# Reading substitutions in a minibinder against an ABM domain

The binder covers one face of a target helix, where alanines and leucines lie among glutamate, glutamine and arginine side chains, and reaches to a nearby aspartate. This surface belongs to an ABM domain-containing protein from the FCB group of bacteria.

Target sequence: MAYLRTTVARWDMDLFSPEAEEIFRRIGTEGVQVFRRQPGFVRYRLMRADASTTVAVAEWESEALGLAGAQNFRAWLGESGIMDHLTLETRAGDLVAAS

Starting binder, 80 residues: HHHFLSPREQERYLRNMSENFAIARALLRILRRKRRALRRQGGNSQAARQLRREIREAEEALASVLRSLEGYQRFLDLLQ

All structures and outcomes here come from computer prediction, and none has been measured in an experiment. Each step makes substitutions in the current lead, the best binder so far, beginning with the starting design.

## Step 1: p.Glu57Ser, p.Ala61Tyr

Problem: On the binder's second helix, Glu57 hydrogen-bonds to target Ser62 and touches Leu65, while binder Ala61 rests on target Ala64. What follows from shrinking one and enlarging the other?

Solution: Predicted binding is greatly reduced, and no reliable bound arrangement emerges. Tyrosine may crowd the target helix, though losing the glutamate could also matter.

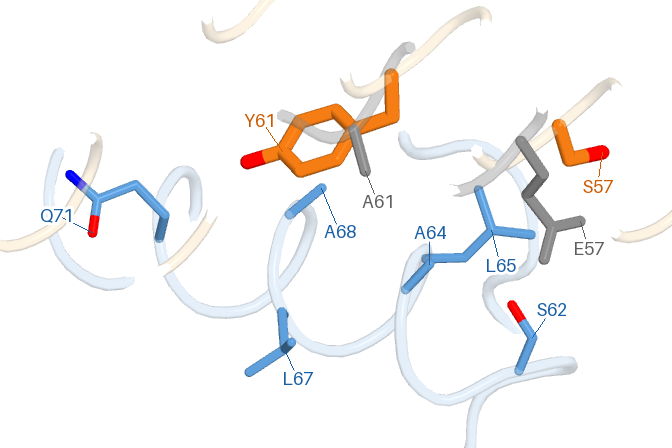
Binder p.Ala61Tyr and p.Glu57Ser (old side chains gray, new orange) near target Ser62, Ala64 and Leu65 (blue). Only one of the repeated predictions is pictured each time, with dashes for its possible hydrogen bonds; the text follows the consensus of the predictions, so the two can differ.

## Step 2: p.Ile30Lys, p.Glu57Asn

Problem: Ile30, on the binder's first helix, lies against target Glu63, and binder Glu57 meets target Ser62 and Leu65. How do lysine and asparagine fare?

Solution: They sharply reduce predicted binding. Lysine could in principle pair with Glu63, but the modelled complex is too uncertain to show what it does.

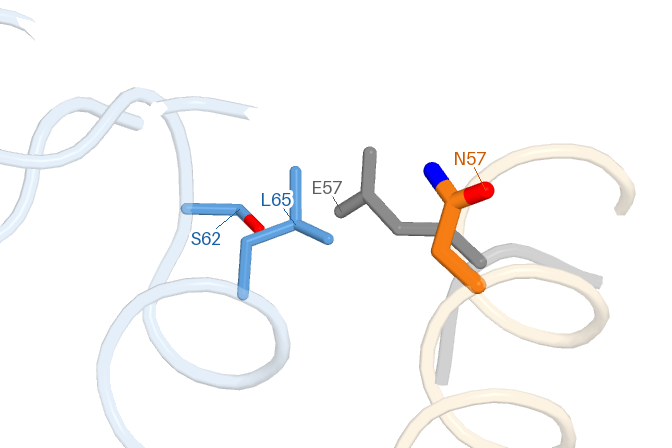
Binder p.Glu57Asn, overlaid on the earlier pose, beside target Ser62 and Leu65.

## Step 3: p.Asn20Glu, p.Ile30Val

Problem: In the binder's first helix, Asn20 hydrogen-bonds to target Gln71 and Ile30 touches target Glu63. What if the first becomes acidic and the second smaller?

Solution: Predicted binding is reduced, and the binder's placement becomes uncertain. Position 20 may prefer a neutral amide, which can donate as well as accept hydrogen bonds.

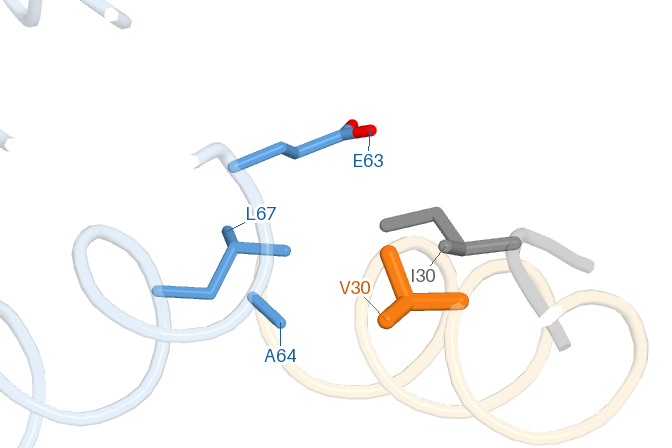
Binder p.Ile30Val with target Glu63, Ala64 and Leu67.

## Step 4: p.Glu19Asp, p.Ile30Ala, p.Glu57Leu

Problem: Glu19, on the binder's first helix, forms a salt bridge with target Arg74. Binder Ile30 and Glu57 contact target Glu63 and Ser62, respectively. What does replacing all three do?

Solution: The result is a large reduction in predicted binding, with no dependable structure. Aspartate's shorter reach and leucine's lack of side-chain hydrogen bonding are possible causes.

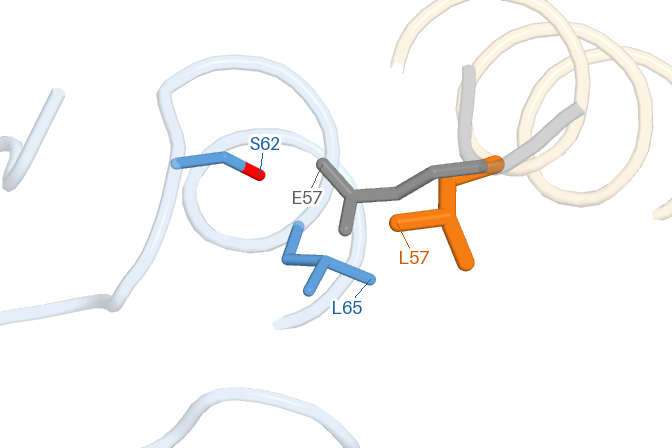
Binder p.Glu57Leu, superimposed on the earlier pose, near target Ser62 and Leu65.

## Step 5: p.Arg8Ala, p.Leu27Met

Problem: Along the binder's first helix, Arg8 hydrogen-bonds to the backbone of target Asp84, and Leu27 covers target Ala64 and Leu67. How do alanine and methionine compare?

Solution: Predicted binding is reduced, and the new contacts cannot be trusted. Alanine cannot supply arginine's hydrogen bond, and flexible methionine may fit less snugly.

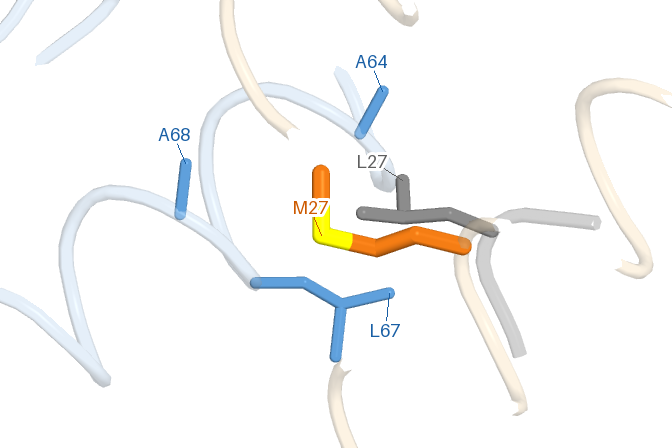
Binder p.Leu27Met opposite target Ala64, Leu67 and Ala68.

## Step 6: p.Leu27Val, p.Ile30Arg

Problem: Binder Leu27 and Ile30, about a helical turn apart, together cover target Glu63, Ala64 and Leu67. What happens with valine and arginine there?

Solution: This pair greatly reduces predicted binding and leaves the docking unresolved. A shorter side chain beside a long, charged one may cover the nonpolar patch poorly.

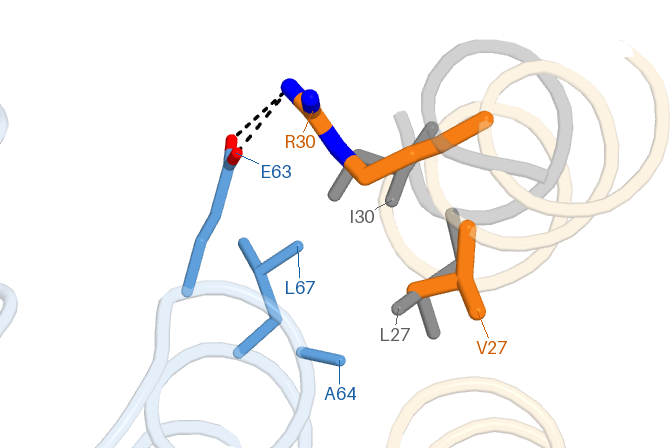
Binder p.Leu27Val and p.Ile30Arg facing target Glu63, Ala64 and Leu67.

## Step 7: p.Glu11Arg, p.Glu19Ser, p.Gly42Pro

Problem: Binder Glu11 (first helix) and Gly42 (a loop) make no consistent target contact, while Glu19 pairs with target Arg74. What is the combined effect?

Solution: Predicted binding is reduced, without a convincing complex. Serine cannot form the salt bridge, although proline might also distort the loop.

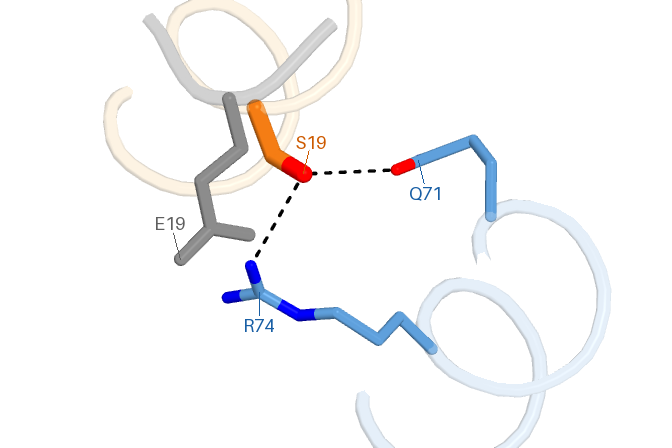
Binder p.Glu19Ser near target Gln71 and Arg74.

## Step 8: p.Arg15Ile, p.Ile30Asn

Problem: On the binder's first helix, Arg15 grazes target Met83 and Ile30 leans on target Glu63. What if the first turns nonpolar and the second polar?

Solution: Predicted binding is improved, and this design becomes the current lead. Binder Asn30 still touches target Glu63 and now hydrogen-bonds to it, while binder Ile15 brushes target Thr87.

Elsewhere, binder Asn16 gains contacts with target Arg74 and Met83, and binder Arg12 exchanges its salt bridge with target Asp84 for a bond to that residue's backbone. Binder Glu19 loses its salt bridge, and Asn20 its hydrogen bond. With so much rearranged, neither substitution can take sole credit.

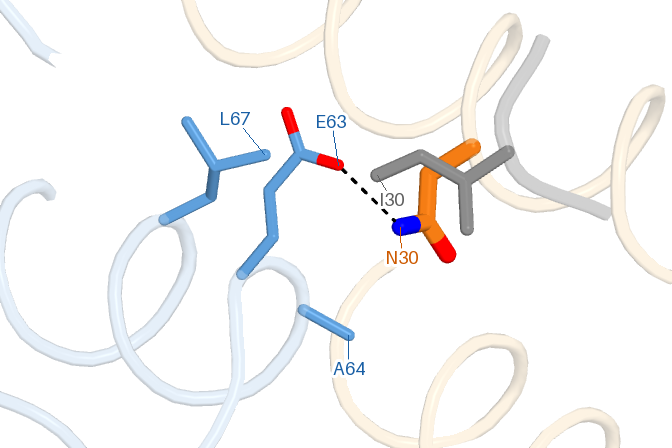
Binder p.Ile30Asn beside target Glu63, Ala64 and Leu67.

## Step 9: p.Ile23Val, p.Ala26Leu, p.Val65Thr

Problem: The binder's first-helix Ile23 touches target Leu67 and Gln71, and its Ala26 also meets Leu67. Its second-helix Val65 contacts target Ala68 and Gln71. How does this cluster respond?

Solution: Predicted binding is strongly reduced, and no clear binding mode remains. Trimming position 23, enlarging 26 and making 65 polar may spoil the fit around the target helix.

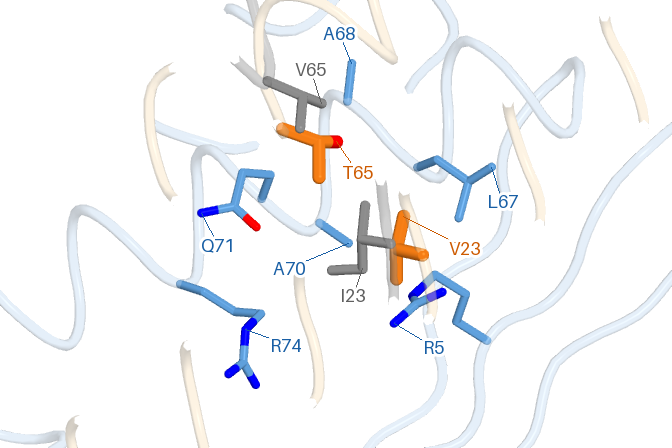
Binder p.Ile23Val and p.Val65Thr, overlaid on the earlier pose, with target Leu67, Ala68 and Gln71.

## Step 10: p.Ile23His, p.Asn30Val, p.Ala58Leu

Problem: Binder Ile23 sits against target Leu67 and Gln71, binder Asn30 bonds to target Glu63, and the binder's second-helix Ala58 only just reaches target Ala64. What do histidine, valine and leucine bring?

Solution: Predicted binding is greatly improved, so all three carry forward. The binder shifts. Its His23 keeps isoleucine's contacts and hydrogen-bonds to the backbone of target Leu67. Its Val30 covers target Glu63, Ala64 and Leu67, and its Leu58 settles against Ala64. Binder Glu19 also regains the salt bridge with target Arg74.

Fuller nonpolar packing plus a backbone bond plausibly explains the gain. Val30 also appeared in step 3, where predicted binding fell, so accompanying substitutions matter.

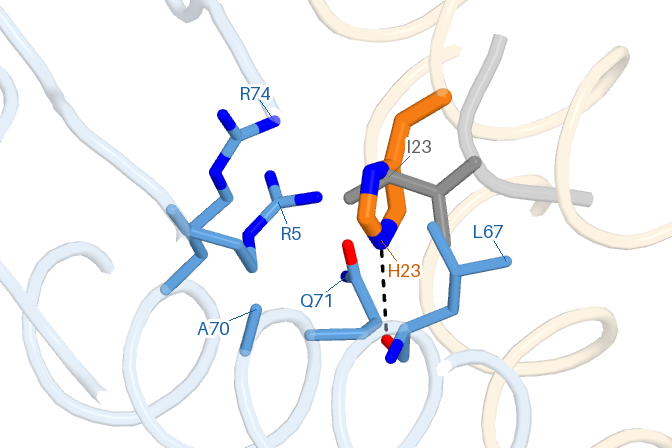
Binder p.Ile23His among target Leu67, Ala70, Gln71 and Arg74.

## Step 11: p.Glu19Asn, p.Leu58Ala

Problem: Binder Glu19 now pairs with target Arg74, touches Leu88 and hydrogen-bonds to Thr90. Binder Leu58 rests on target Ala64. What does shortening both do?

Solution: It greatly reduces predicted binding, leaving the interface undefined. Asparagine lacks glutamate's charge and reach, and alanine offers less surface, so both helices probably lose grip.

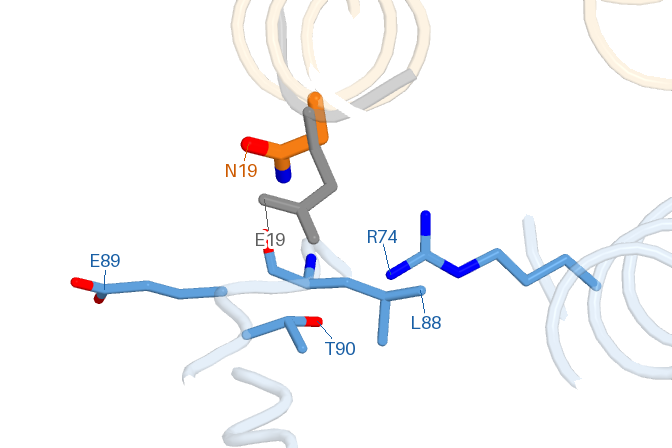
Binder p.Glu19Asn, placed on the earlier pose, near target Arg74, Leu88 and Thr90.

## Step 12: p.Glu19Ala, p.Leu58Arg

Problem: With binder Glu19 engaging target Arg74, Leu88 and Thr90, and binder Leu58 on target Ala64, how do alanine and arginine fare instead?

Solution: Predicted binding is again much reduced, with no credible placement. Alanine removes the carboxylate, and charged arginine seems ill suited to a target methyl group.

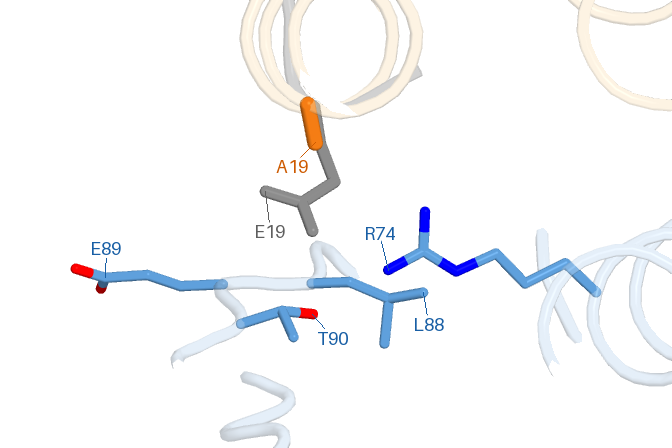
Binder p.Glu19Ala, superimposed on the earlier pose, with target Arg74, Leu88 and Thr90.

## Step 13: p.Asn16Pro, p.Glu57Ala, p.Ser64Lys

Problem: The binder's first-helix Asn16 hydrogen-bonds to a target strand's backbone at Leu86 and Leu88 and touches Thr87. On the binder's second helix, Glu57 meets target Pro39 and Ser64 bonds to target Gln71. What follows their replacement?

Solution: A large reduction in predicted binding follows. Binder Pro16 has no stable contact, Ala57 skims target Leu65 and Ala68, and binder Lys64 bonds to target Asn72 instead. Binder Arg12 and Ile15 lose their packing against the strand. Proline is a likely contributor, since it cannot donate hydrogen bonds and tends to bend helices.

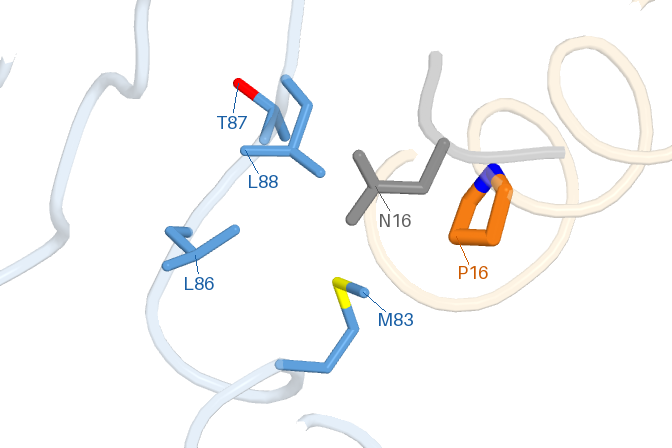
Binder p.Asn16Pro beside target Leu86, Thr87 and Leu88.

## Step 14: p.Arg12Tyr, p.His23Tyr

Problem: The binder's first-helix Arg12 bonds to the backbone of target Asp84 and lies along Leu86 and Thr87. Binder His23 bonds to the backbone of target Leu67. What do two tyrosines do?

Solution: They reduce predicted binding sharply, and the complex becomes unreliable. Tyrosine may be too long to reproduce histidine's bond, and it lacks arginine's charge.

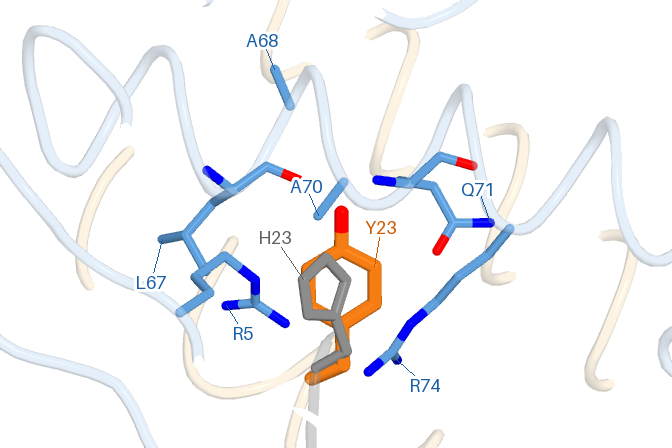
Binder p.His23Tyr, overlaid on the earlier pose, near target Leu67, Ala70 and Gln71.

## Step 15: p.Arg12Ile, p.Arg29Lys, p.Glu54Gly

Problem: Binder Arg12 contacts target Asp84, Leu86 and Thr87. The binder's first-helix Arg29 forms a salt bridge with target Glu63, and its second-helix Glu54 touches target Ala64 and Leu65. How do smaller residues compare?

Solution: Predicted binding is reduced. Binder Ile12 retains only target Thr87, while binder Lys29 and Gly54 make no lasting contact. Keeping a positive charge at 29 apparently does not guarantee the salt bridge.

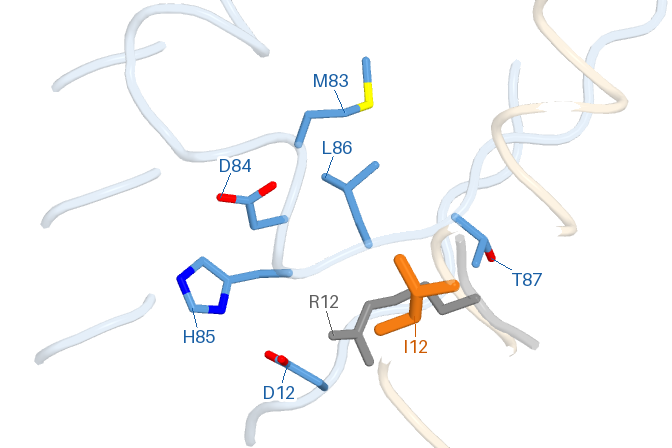
Binder p.Arg12Ile with target Asp12, Asp84, Leu86 and Thr87.

## Step 16: p.His23Leu, p.Leu58Ala

Problem: Binder His23 bonds to the backbone of target Leu67 and touches Gln71, while binder Leu58 covers target Ala64. What happens with leucine and alanine in their places?

Solution: Predicted binding is greatly reduced. Binder Leu23 touches only target Gln71, and binder Ala58 hardly reaches target Ala64. The binder shifts, and its Arg12 and Ile15 lose their strand packing. The two replaced residues may have helped hold its orientation.

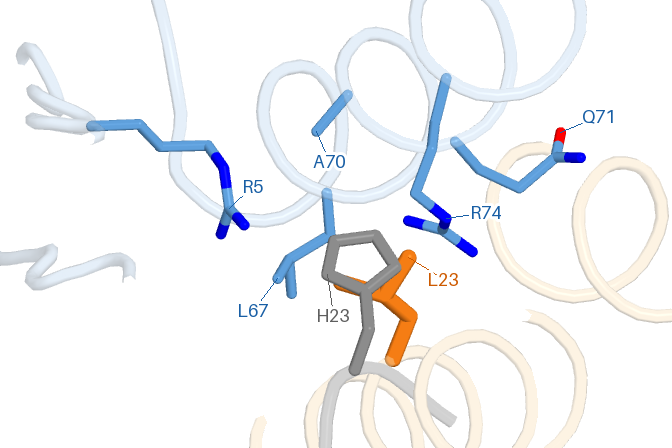
Binder p.His23Leu facing target Leu67, Gln71 and Arg74.

## Step 17: p.Asn20Gln, p.Arg33Thr

Problem: On the binder's first helix, Asn20 now only brushes target Gln71, and Arg33 forms a salt bridge with target Glu63. What comes of lengthening one and shortening the other?

Solution: Predicted binding is improved, and both substitutions are kept. Binder Gln20 hydrogen-bonds to target Gln71 and Arg74. Binder Thr33 has no regular contact, and His23 stops touching target Gln71. Glutamine's extra methylene probably brings its amide within reach, outweighing the lost salt bridge.

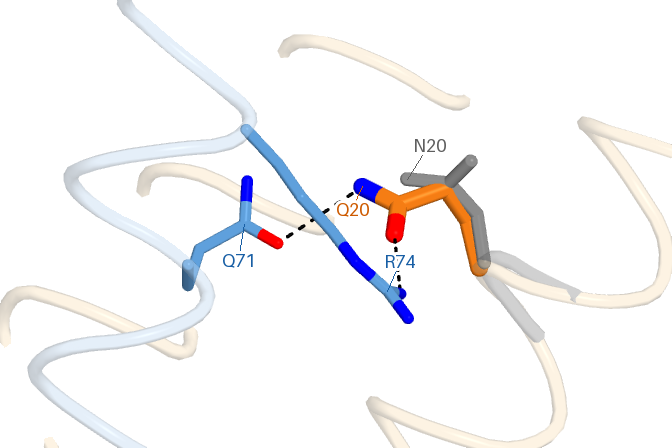
Binder p.Asn20Gln with target Gln71 and Arg74.

## The resulting design

The step 17 design is the best overall, with predicted binding greatly improved over the start. It carries p.Arg15Ile, p.Asn20Gln, p.Ile23His, p.Ile30Val, p.Arg33Thr and p.Ala58Leu.

Final sequence: HHHFLSPREQERYLINMSEQFAHARALLRVLRTKRRALRRQGGNSQAARQLRREIRELEEALASVLRSLEGYQRFLDLLQ

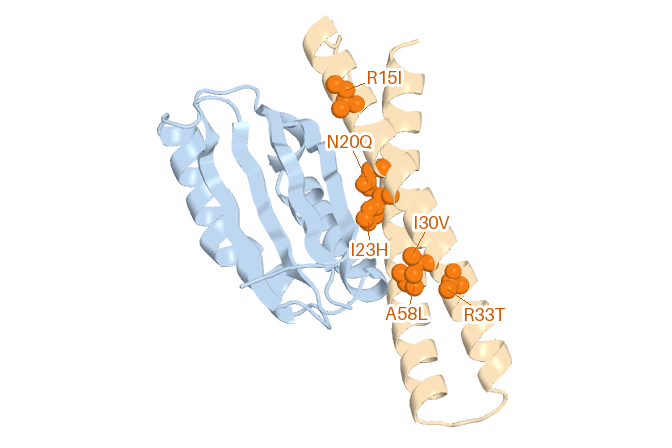
The whole final complex, with the target pale blue, the binder pale orange and side chains that differ from the start as orange spheres.

## What this target wants

Because substitutions always came in groups, preferences at single positions are inferences. The predictions favor a nonpolar patch of binder Ala26, Leu27, Val30 and Leu58 over target Ala64 and Leu67, with a small Ala61 on the binder nearby.

Around it, they favor polar side chains of suitable reach. Binder His23 and Asn16 bond to the target backbone, binder Glu19 engages target Arg74 and Thr90, and binder Gln20 and Ser64 bond to target Gln71. At the edges, binder Arg12 pairs with target Asp12 in the final model, and binder Arg29 with target Glu63.

The predictions disfavor designs that shorten binder Glu19, put proline at 16, exchange His23 for leucine or tyrosine, place a positive charge at 30 or 58, or return Leu58 to alanine. Every design replacing binder Glu57 also fared much worse, although its modest final contact with target Pro39 does not explain why.